We start with a nanobody that sits side-on against its target, an MPN domain-containing protein, touching it with framework as well as loops.

Here is the target: MLHVVQRKDTLDKIGYEELVDIDGIGETKACQILASFELARRYFGKKDVKITFPSDVLPFVRDISDKRQEHFVCLALNGANEVIGNRVVTVGLLNSNQVHPREVFSDAIVDRAASIILVHNHPSGDTEPSQEDIAITKRLVQAGELLGIKIHDHVIMSKNGYTSMKERGVI

And here is the starting binder: EVQLVESGGGLVQAGESLRLSCAASGSTDGIDVMGWYRQPPGKQREGVAAILDNGIASYAESVKGRFAISKANAKNTVYLQMNSLRPEDTAVYYCKVLKGLDEYWGQGTQVTVSS

The predicted pose of the binder on its target:
Amino acid sequence: MLHVVQRKDTLDKIGYEELVDIDGIGETKACQILASFELARRYFGKKDVKITFPSDVLPFVRDISDKRQEHFVCLALNGANEVIGNRVVTVGLLNSNQVHPREVFSDAIVDRAASIILVHNHPSGDTEPSQEDIAITKRLVQAGELLGIKIHDHVIMSKNGYTSMKERGVI
Amino acid sequence: EVQLVESGGGLVQAGESLRLSCAASGSTDGIDVMGWYRQPPGKQREGVAAILDNGIASYAESVKGRFAISKANAKNTVYLQMNSLRPEDTAVYYCKVLKGLDEYWGQGTQVTVSS
Repeated sequence: MLHVVQRKDTLDKIGYEELVDIDGIGETKACQILASFELARRYFGKKDVKITFPSDVLPFVRDISDKRQEHFVCLALNGANEVIGNRVVTVGLLNSNQVHPREVFSDAIVDRAASIILVHNHPSGDTEPSQEDIAITKRLVQAGELLGIKIHDHVIMSKNGYTSMKERGVI
Repeated sequence: EVQLVESGGGLVQAGESLRLSCAASGSTDGIDVMGWYRQPPGKQREGVAAILDNGIASYAESVKGRFAISKANAKNTVYLQMNSLRPEDTAVYYCKVLKGLDEYWGQGTQVTVSS
């Protein structure tokens, strides 16, 4: 399911018959899956701008700006800096046990991401990186270097705006 | 609300220069980023240059060394100086302003570079 969902363009073209051939997916589940893709496409389907600057990530993650808990998101990019994956990694206060490289990079590796961008929100409205935010970022950058998947940026956002760790020199 | 007025587009020969300008008006307090994007024929819109409120500028790799972004804070105006233009720079150029999380876009101005 997650592998199929991650290939959104391919899945947009997968019909009802392909879905019901999957063991454990009947008529009702196939319809729910197709409806969920259409709803996600309508809600998150702003894909007409390539990622060039930090603020270009905001349309992909606007929904987390007003969440009352921290949501840590990984955006996977192809070689043309187009978003090919958009996944919530954890919900709740960030720490190294919840934001482990295995959890961040596993889907990016499956999707053949060339690079990733990390995003999380601060419910307080303040976008200043905490000490834990910086430490997690540096650990993930080191892991990305070992895995050959570059982290372009880690963006902290709120309903009030955003802060880019690349612009701050953390990355 | 922020309104954007773009000017300076046109038809030029390869190797020539153009200067685009974009004036922001309305509720302009709290503009964090001003920038230029372009949409080449049949392609996605892509970033060209952006300037933060503190003056730090960033550029797409394809235009570094040829294009320069600047702003006049007193006029809430952003400029794009485009030098050594190439046919592949042909596109509709859009001004964008980011205020908080709100994006405001201009109507676009056509730049056509003939060989």

Numbering runs sequentially along each chain, without an antibody scheme. In the binder's framework, Arg45 pairs backbone to backbone with target Asp48 and Lys50, and Tyr37 hydrogen-bonds to target Asp56. In CDR2, Ala50 and Ser58 rest against target Phe53. In CDR3, Lys96 forms a salt bridge with target Asp56, while Leu98 and Leu101 meet target Leu58.

Every structure and effect I describe comes from computer prediction, with nothing measured.

## Position 98

Computed against the starting design, our first parent sequence, Leu98Thr is strongly negative for binding. The leucine lies against target Leu58 and Tyr162, and with threonine the binder cannot be placed reliably. A shorter, more polar side chain probably fails to cover that hydrophobic patch. We keep leucine.

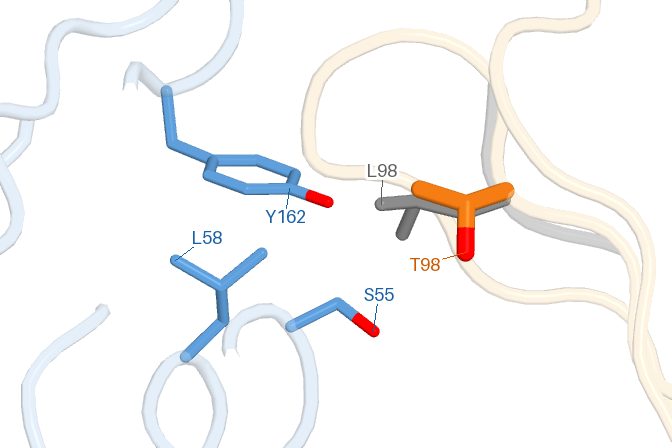
Leu98Thr is laid onto the parent's pose, with the old side chain gray, the new one orange, and target Ser55, Leu58 and Tyr162 blue. Dashes in these pictures mark polar contacts in a single prediction; the discussion ignores those that don't recur across predictions.

## Position 100

Here's my read on Gly100Leu: probably no real difference in predicted affinity. Glycine has no steady target contact, and leucine only grazes target Lys159, apparently burying little of its added surface. The parent sequence stands.

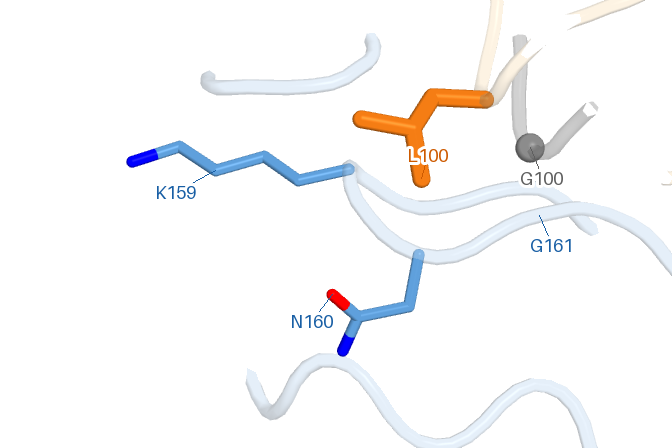
Gly100Leu is shown with target Lys159, Asn160 and Gly161.

## Positions 50 and 58

Were the binder to take on Ala50Val/Ser58Tyr, the predicted result would be improved binding. Both positions still touch target Phe53, the tyrosine also reaches target Glu167, and binder Trp105 picks up target Val49. Larger side chains plausibly fill the space around Phe53 better, though I can't credit either replacement alone. This mutant becomes the parent sequence.

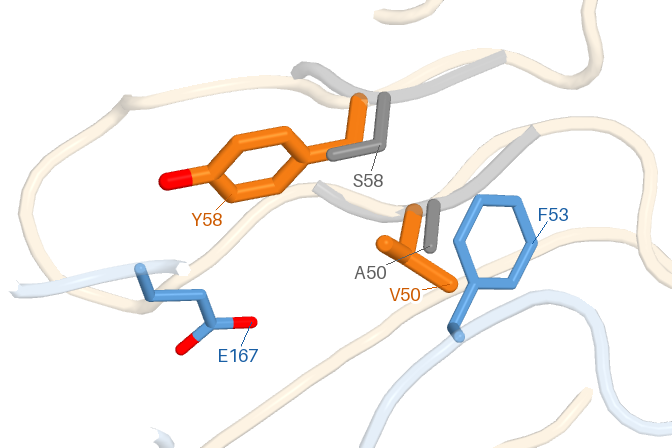
Ala50Val/Ser58Tyr is shown with target Phe53 and Glu167.

## Tryptophan at 101

In mutant Leu101Trp, modelled binding is greatly diminished. Leucine contacts target Leu58, Met157, Lys159 and Gly161, and its backbone hydrogen-bonds to target Arg62. Tryptophan keeps Leu58 and Met157 but leans toward target Arg62 and Ser65, without that bond. Binder Leu98 also loses target Leu58 and Tyr162, suggesting that the bulky ring displaces the loop. We leave it behind.

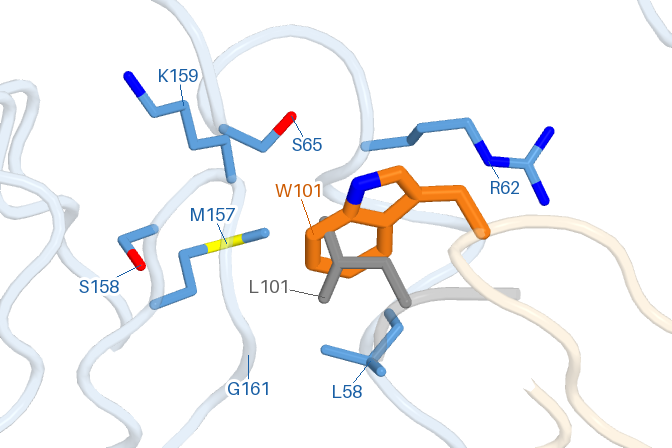
Leu101Trp is shown among target residues including Leu58, Arg62, Ser65 and Met157.

## Glutamate at 101

If we introduce Leu101Glu, what we see is looser predicted binding. Glutamate touches target Leu58, Arg62 and Met157, but forms no salt bridge with the arginine, and the backbone hydrogen bond goes. Binder Leu98 again loses its hydrophobic partners. A charge seems poorly suited to this greasy site, so leucine stays.

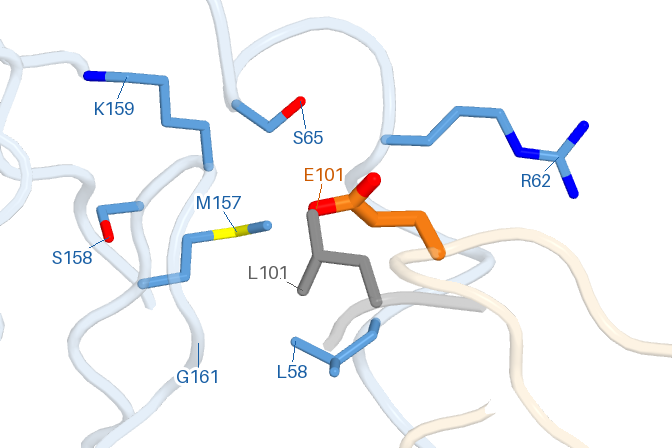
Leu101Glu is shown among target residues including Leu58, Arg62 and Met157.

## Tyrosine at 50

Computed against the parent sequence, Val50Tyr is positive for binding. Valine reaches only target Phe53, whereas tyrosine adds target Pro54 and Glu167, hydrogen-bonding to the latter. Its ring and hydroxyl appear to suit a nonpolar surface with an acidic edge. Binder Tyr58 gives up Phe53, while binder Glu46 and Leu52 gain target Lys50 and Glu167, respectively. We carry Tyr50 forward.

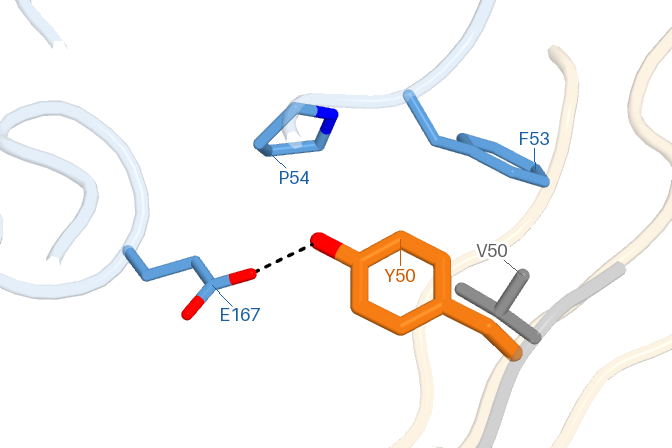
Val50Tyr is shown with target Phe53, Pro54 and Glu167.

## Alanines at 50 and 58

My read on Tyr50Ala/Tyr58Ala is a probable loss in predicted affinity. The tyrosines' contacts around target Phe53 and Glu167 disappear, and the binder adopts a different pose, with Ala50 against target Leu146 and Leu147, and Ala58 against target Ile109 and Leu147. The rings may together help fix the orientation, and we retain both.

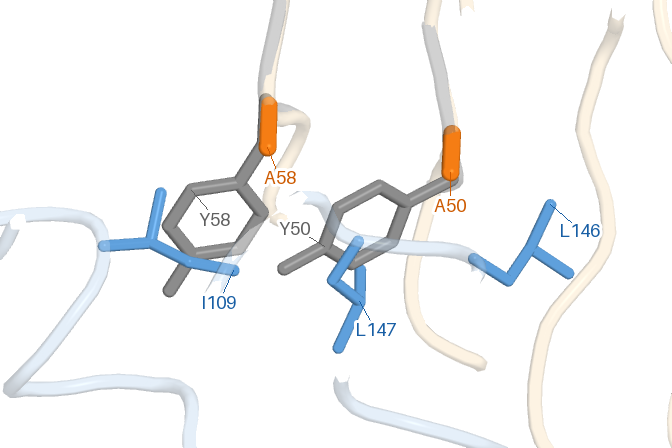
Tyr50Ala/Tyr58Ala is shown with target Ile109, Leu146 and Leu147, the old binder laid onto the new pose.

## Alanine at 50 alone

Were the binder to take on just Tyr50Ala, we would expect a large loss of binding. Alanine keeps target Phe53 but loses Pro54 and the bond to Glu167. Binder Tyr37 and Tyr58 pick up Phe53, evidently without compensating. The double mutant falls less far, but its different pose makes that comparison hard to interpret. Tyr50 stays.

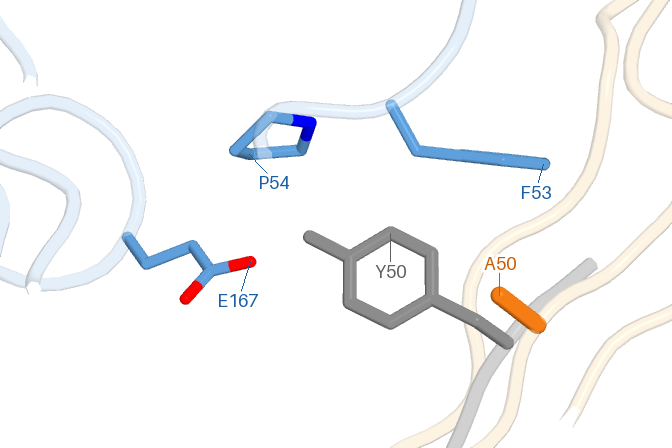
Tyr50Ala is shown with target Phe53, Pro54 and Glu167.

## Position 59

In mutant Tyr59Met, predicted binding is preserved. Either side chain merely brushes target Phe53, so there seems to be little to gain or lose. The parent sequence is unchanged.

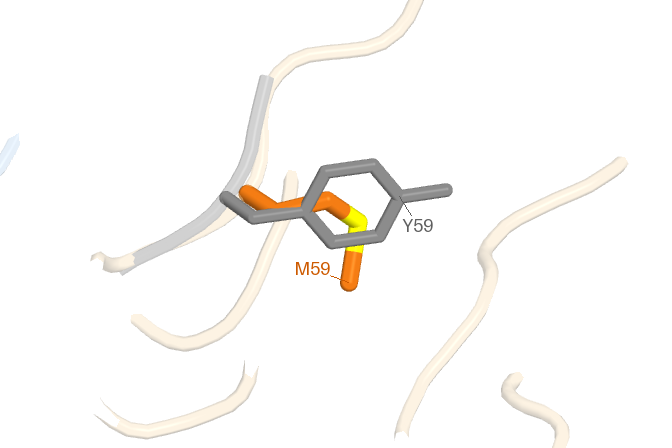
Tyr59Met is shown, with no target residue close enough to draw.

## Threonine at 104

If we introduce Tyr104Thr, modelled binding holds steady. Although this is a CDR3 position, neither residue makes a lasting target contact, which probably explains why the ring is dispensable. We don't adopt the replacement.

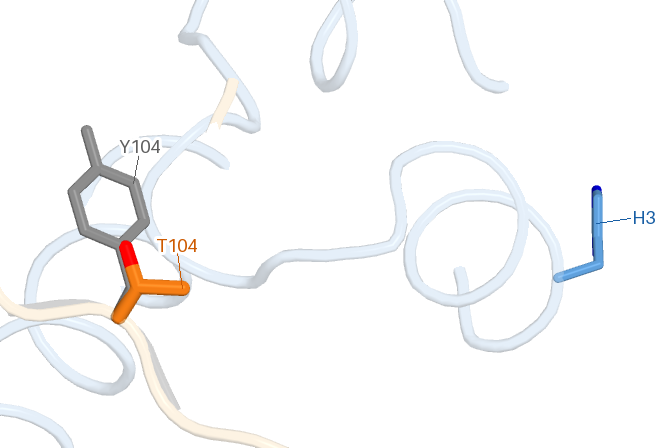
Tyr104Thr is shown with target His3.

## Positions 33 and 100

Computed against the parent sequence, Val33Phe/Gly100Ser is flat for binding. Valine skims target Tyr162, and phenylalanine only skims that residue and target Ser55. Serine settles against target Asn160, which glycine hardly reaches. Meanwhile, binder Leu52 loses target Glu167, and binder Leu98 loses target Leu58. Gains and losses may cancel, and neither replacement is kept.

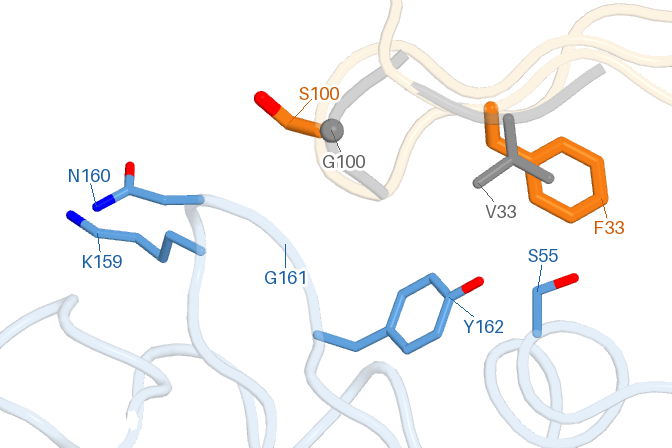
Val33Phe/Gly100Ser is shown among target residues including Ser55, Asn160 and Tyr162.

## Leucine at 104

Here's my read on Tyr104Leu: predicted affinity is probably much the same. Leucine, like tyrosine, finds no stable partner on the target. Binder Leu101 gains a contact with target Ser158, with no evident benefit, so we stay with the parent sequence.

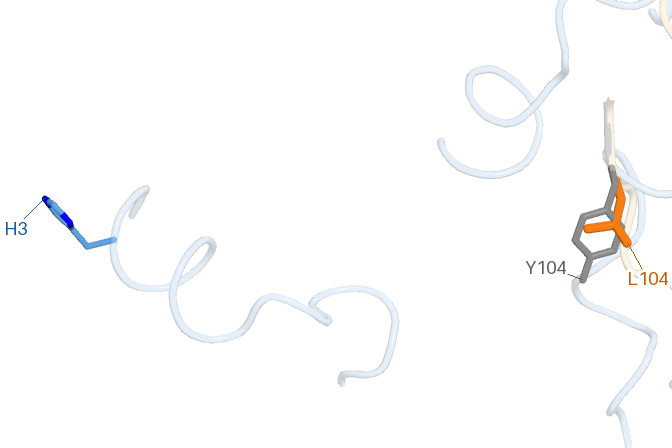
Tyr104Leu is shown with target His3.

## Position 29

Were the binder to take on Asp29Ser, we would expect essentially no change in binding. Neither residue at this CDR1 position engages the target consistently, so the charge appears unimportant here. Aspartate remains.

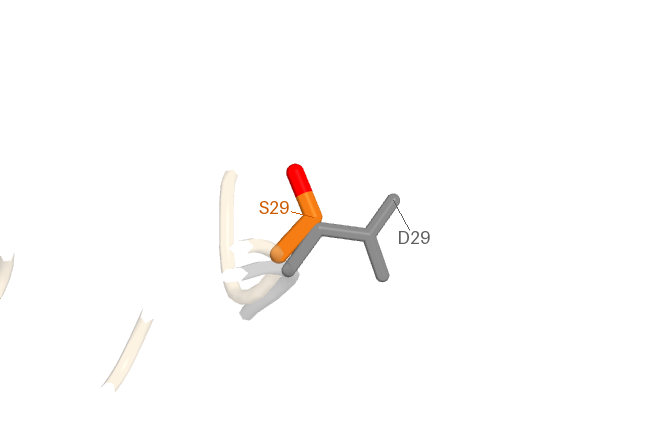
Asp29Ser is shown, with no target residue near enough to draw.

## Isoleucine at 101

In mutant Leu101Ile, predicted binding is enhanced. Isoleucine keeps target Leu58, Lys159 and Gly161, along with the backbone bond to target Arg62. It drops target Met157, and binder Leu52 loses target Glu167, so the contacts don't explain the gain. Perhaps branching nearer the backbone suits the loop's shape. Ile101 joins the parent sequence.

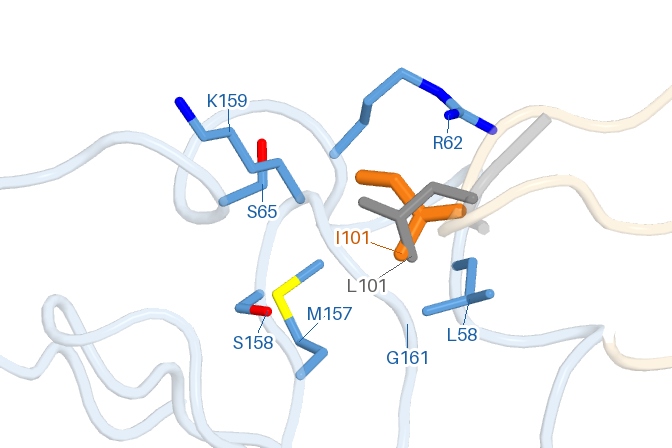
Leu101Ile is shown among target residues including Leu58, Arg62, Lys159 and Gly161.

## Alanine at 50 alongside Ile101

If we introduce Tyr50Ala into this parent sequence, we see much looser predicted binding. Again alanine holds only target Phe53, losing Pro54 and Glu167, and binder Glu46 parts from target Lys50. The tyrosine appears to matter with either leucine or isoleucine at 101, and we keep it.

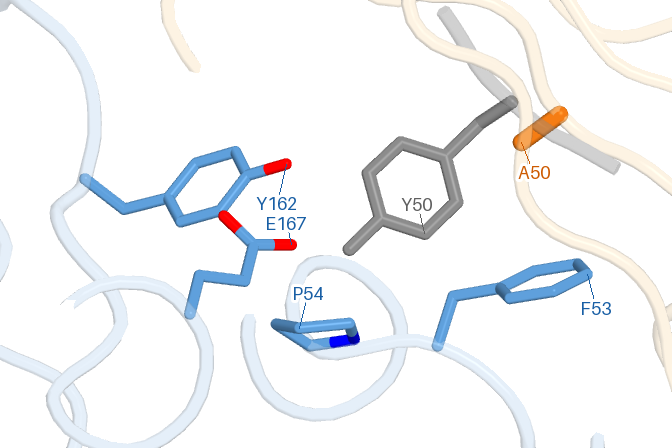
Tyr50Ala is shown with target Phe53, Pro54, Tyr162 and Glu167.

## Positions 96 and 101

Computed against the parent sequence, Lys96Gln/Ile101Lys is strongly negative for binding. Lys96 normally hydrogen-bonds to target Ser55 and pairs with the charge of target Asp56, while Ile101 covers target Leu58. The mutant has no dependable pose. Removing a salt bridge and putting charge on a hydrophobic patch could each hurt, and I can't separate them. We take neither.

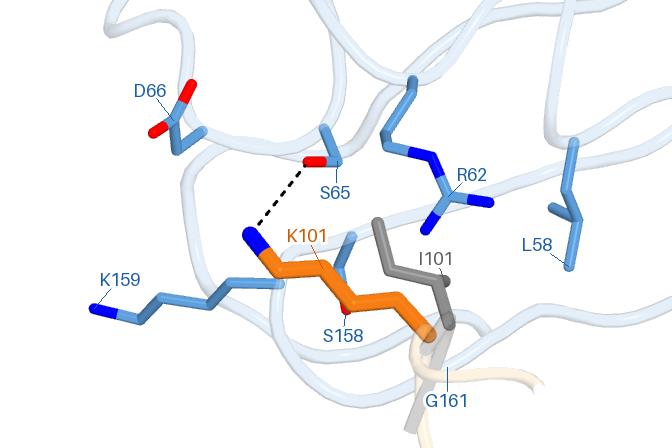
Ile101Lys is shown among target residues including Leu58, Arg62, Ser65 and Asp66.

## What this target wants

The best design overall carries Ala50Tyr/Ser58Tyr/Leu101Ile. Its modelled interface is confident, and it is predicted to bind far better than the start.

Here is its sequence: EVQLVESGGGLVQAGESLRLSCAASGSTDGIDVMGWYRQPPGKQREGVAYILDNGIAYYAESVKGRFAISKANAKNTVYLQMNSLRPEDTAVYYCKVLKGIDEYWGQGTQVTVSS

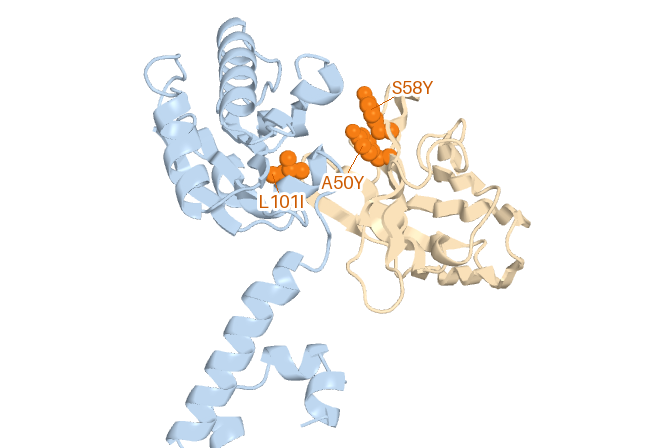
The whole final complex is shown with the target pale blue, the binder pale orange and the Ala50Tyr/Ser58Tyr/Leu101Ile side chains as orange spheres.

The predictions favor tyrosine at binder position 50, covering target Phe53 and Pro54 and hydrogen-bonding to Glu167. Binder Tyr58 sits alongside, though its own contribution is less certain. Around target Leu58, they favor medium-sized aliphatic side chains on the binder: leucine at 98 and isoleucine at 101.

The favored design also retains a polar network, with binder Tyr37 and Lys96 on target Asp56, binder Asp102 on target Arg62, and the backbone of binder Arg45 and Gly47 along the target loop from Asp48 to Thr52. None of these is tested alone.

The replacements tried at binder positions 29, 33, 59, 100 and 104 make little predicted difference. What the predictions advise against is shrinking 50 to alanine, putting a small polar residue at 98, or placing a bulky ring or a charge at 101.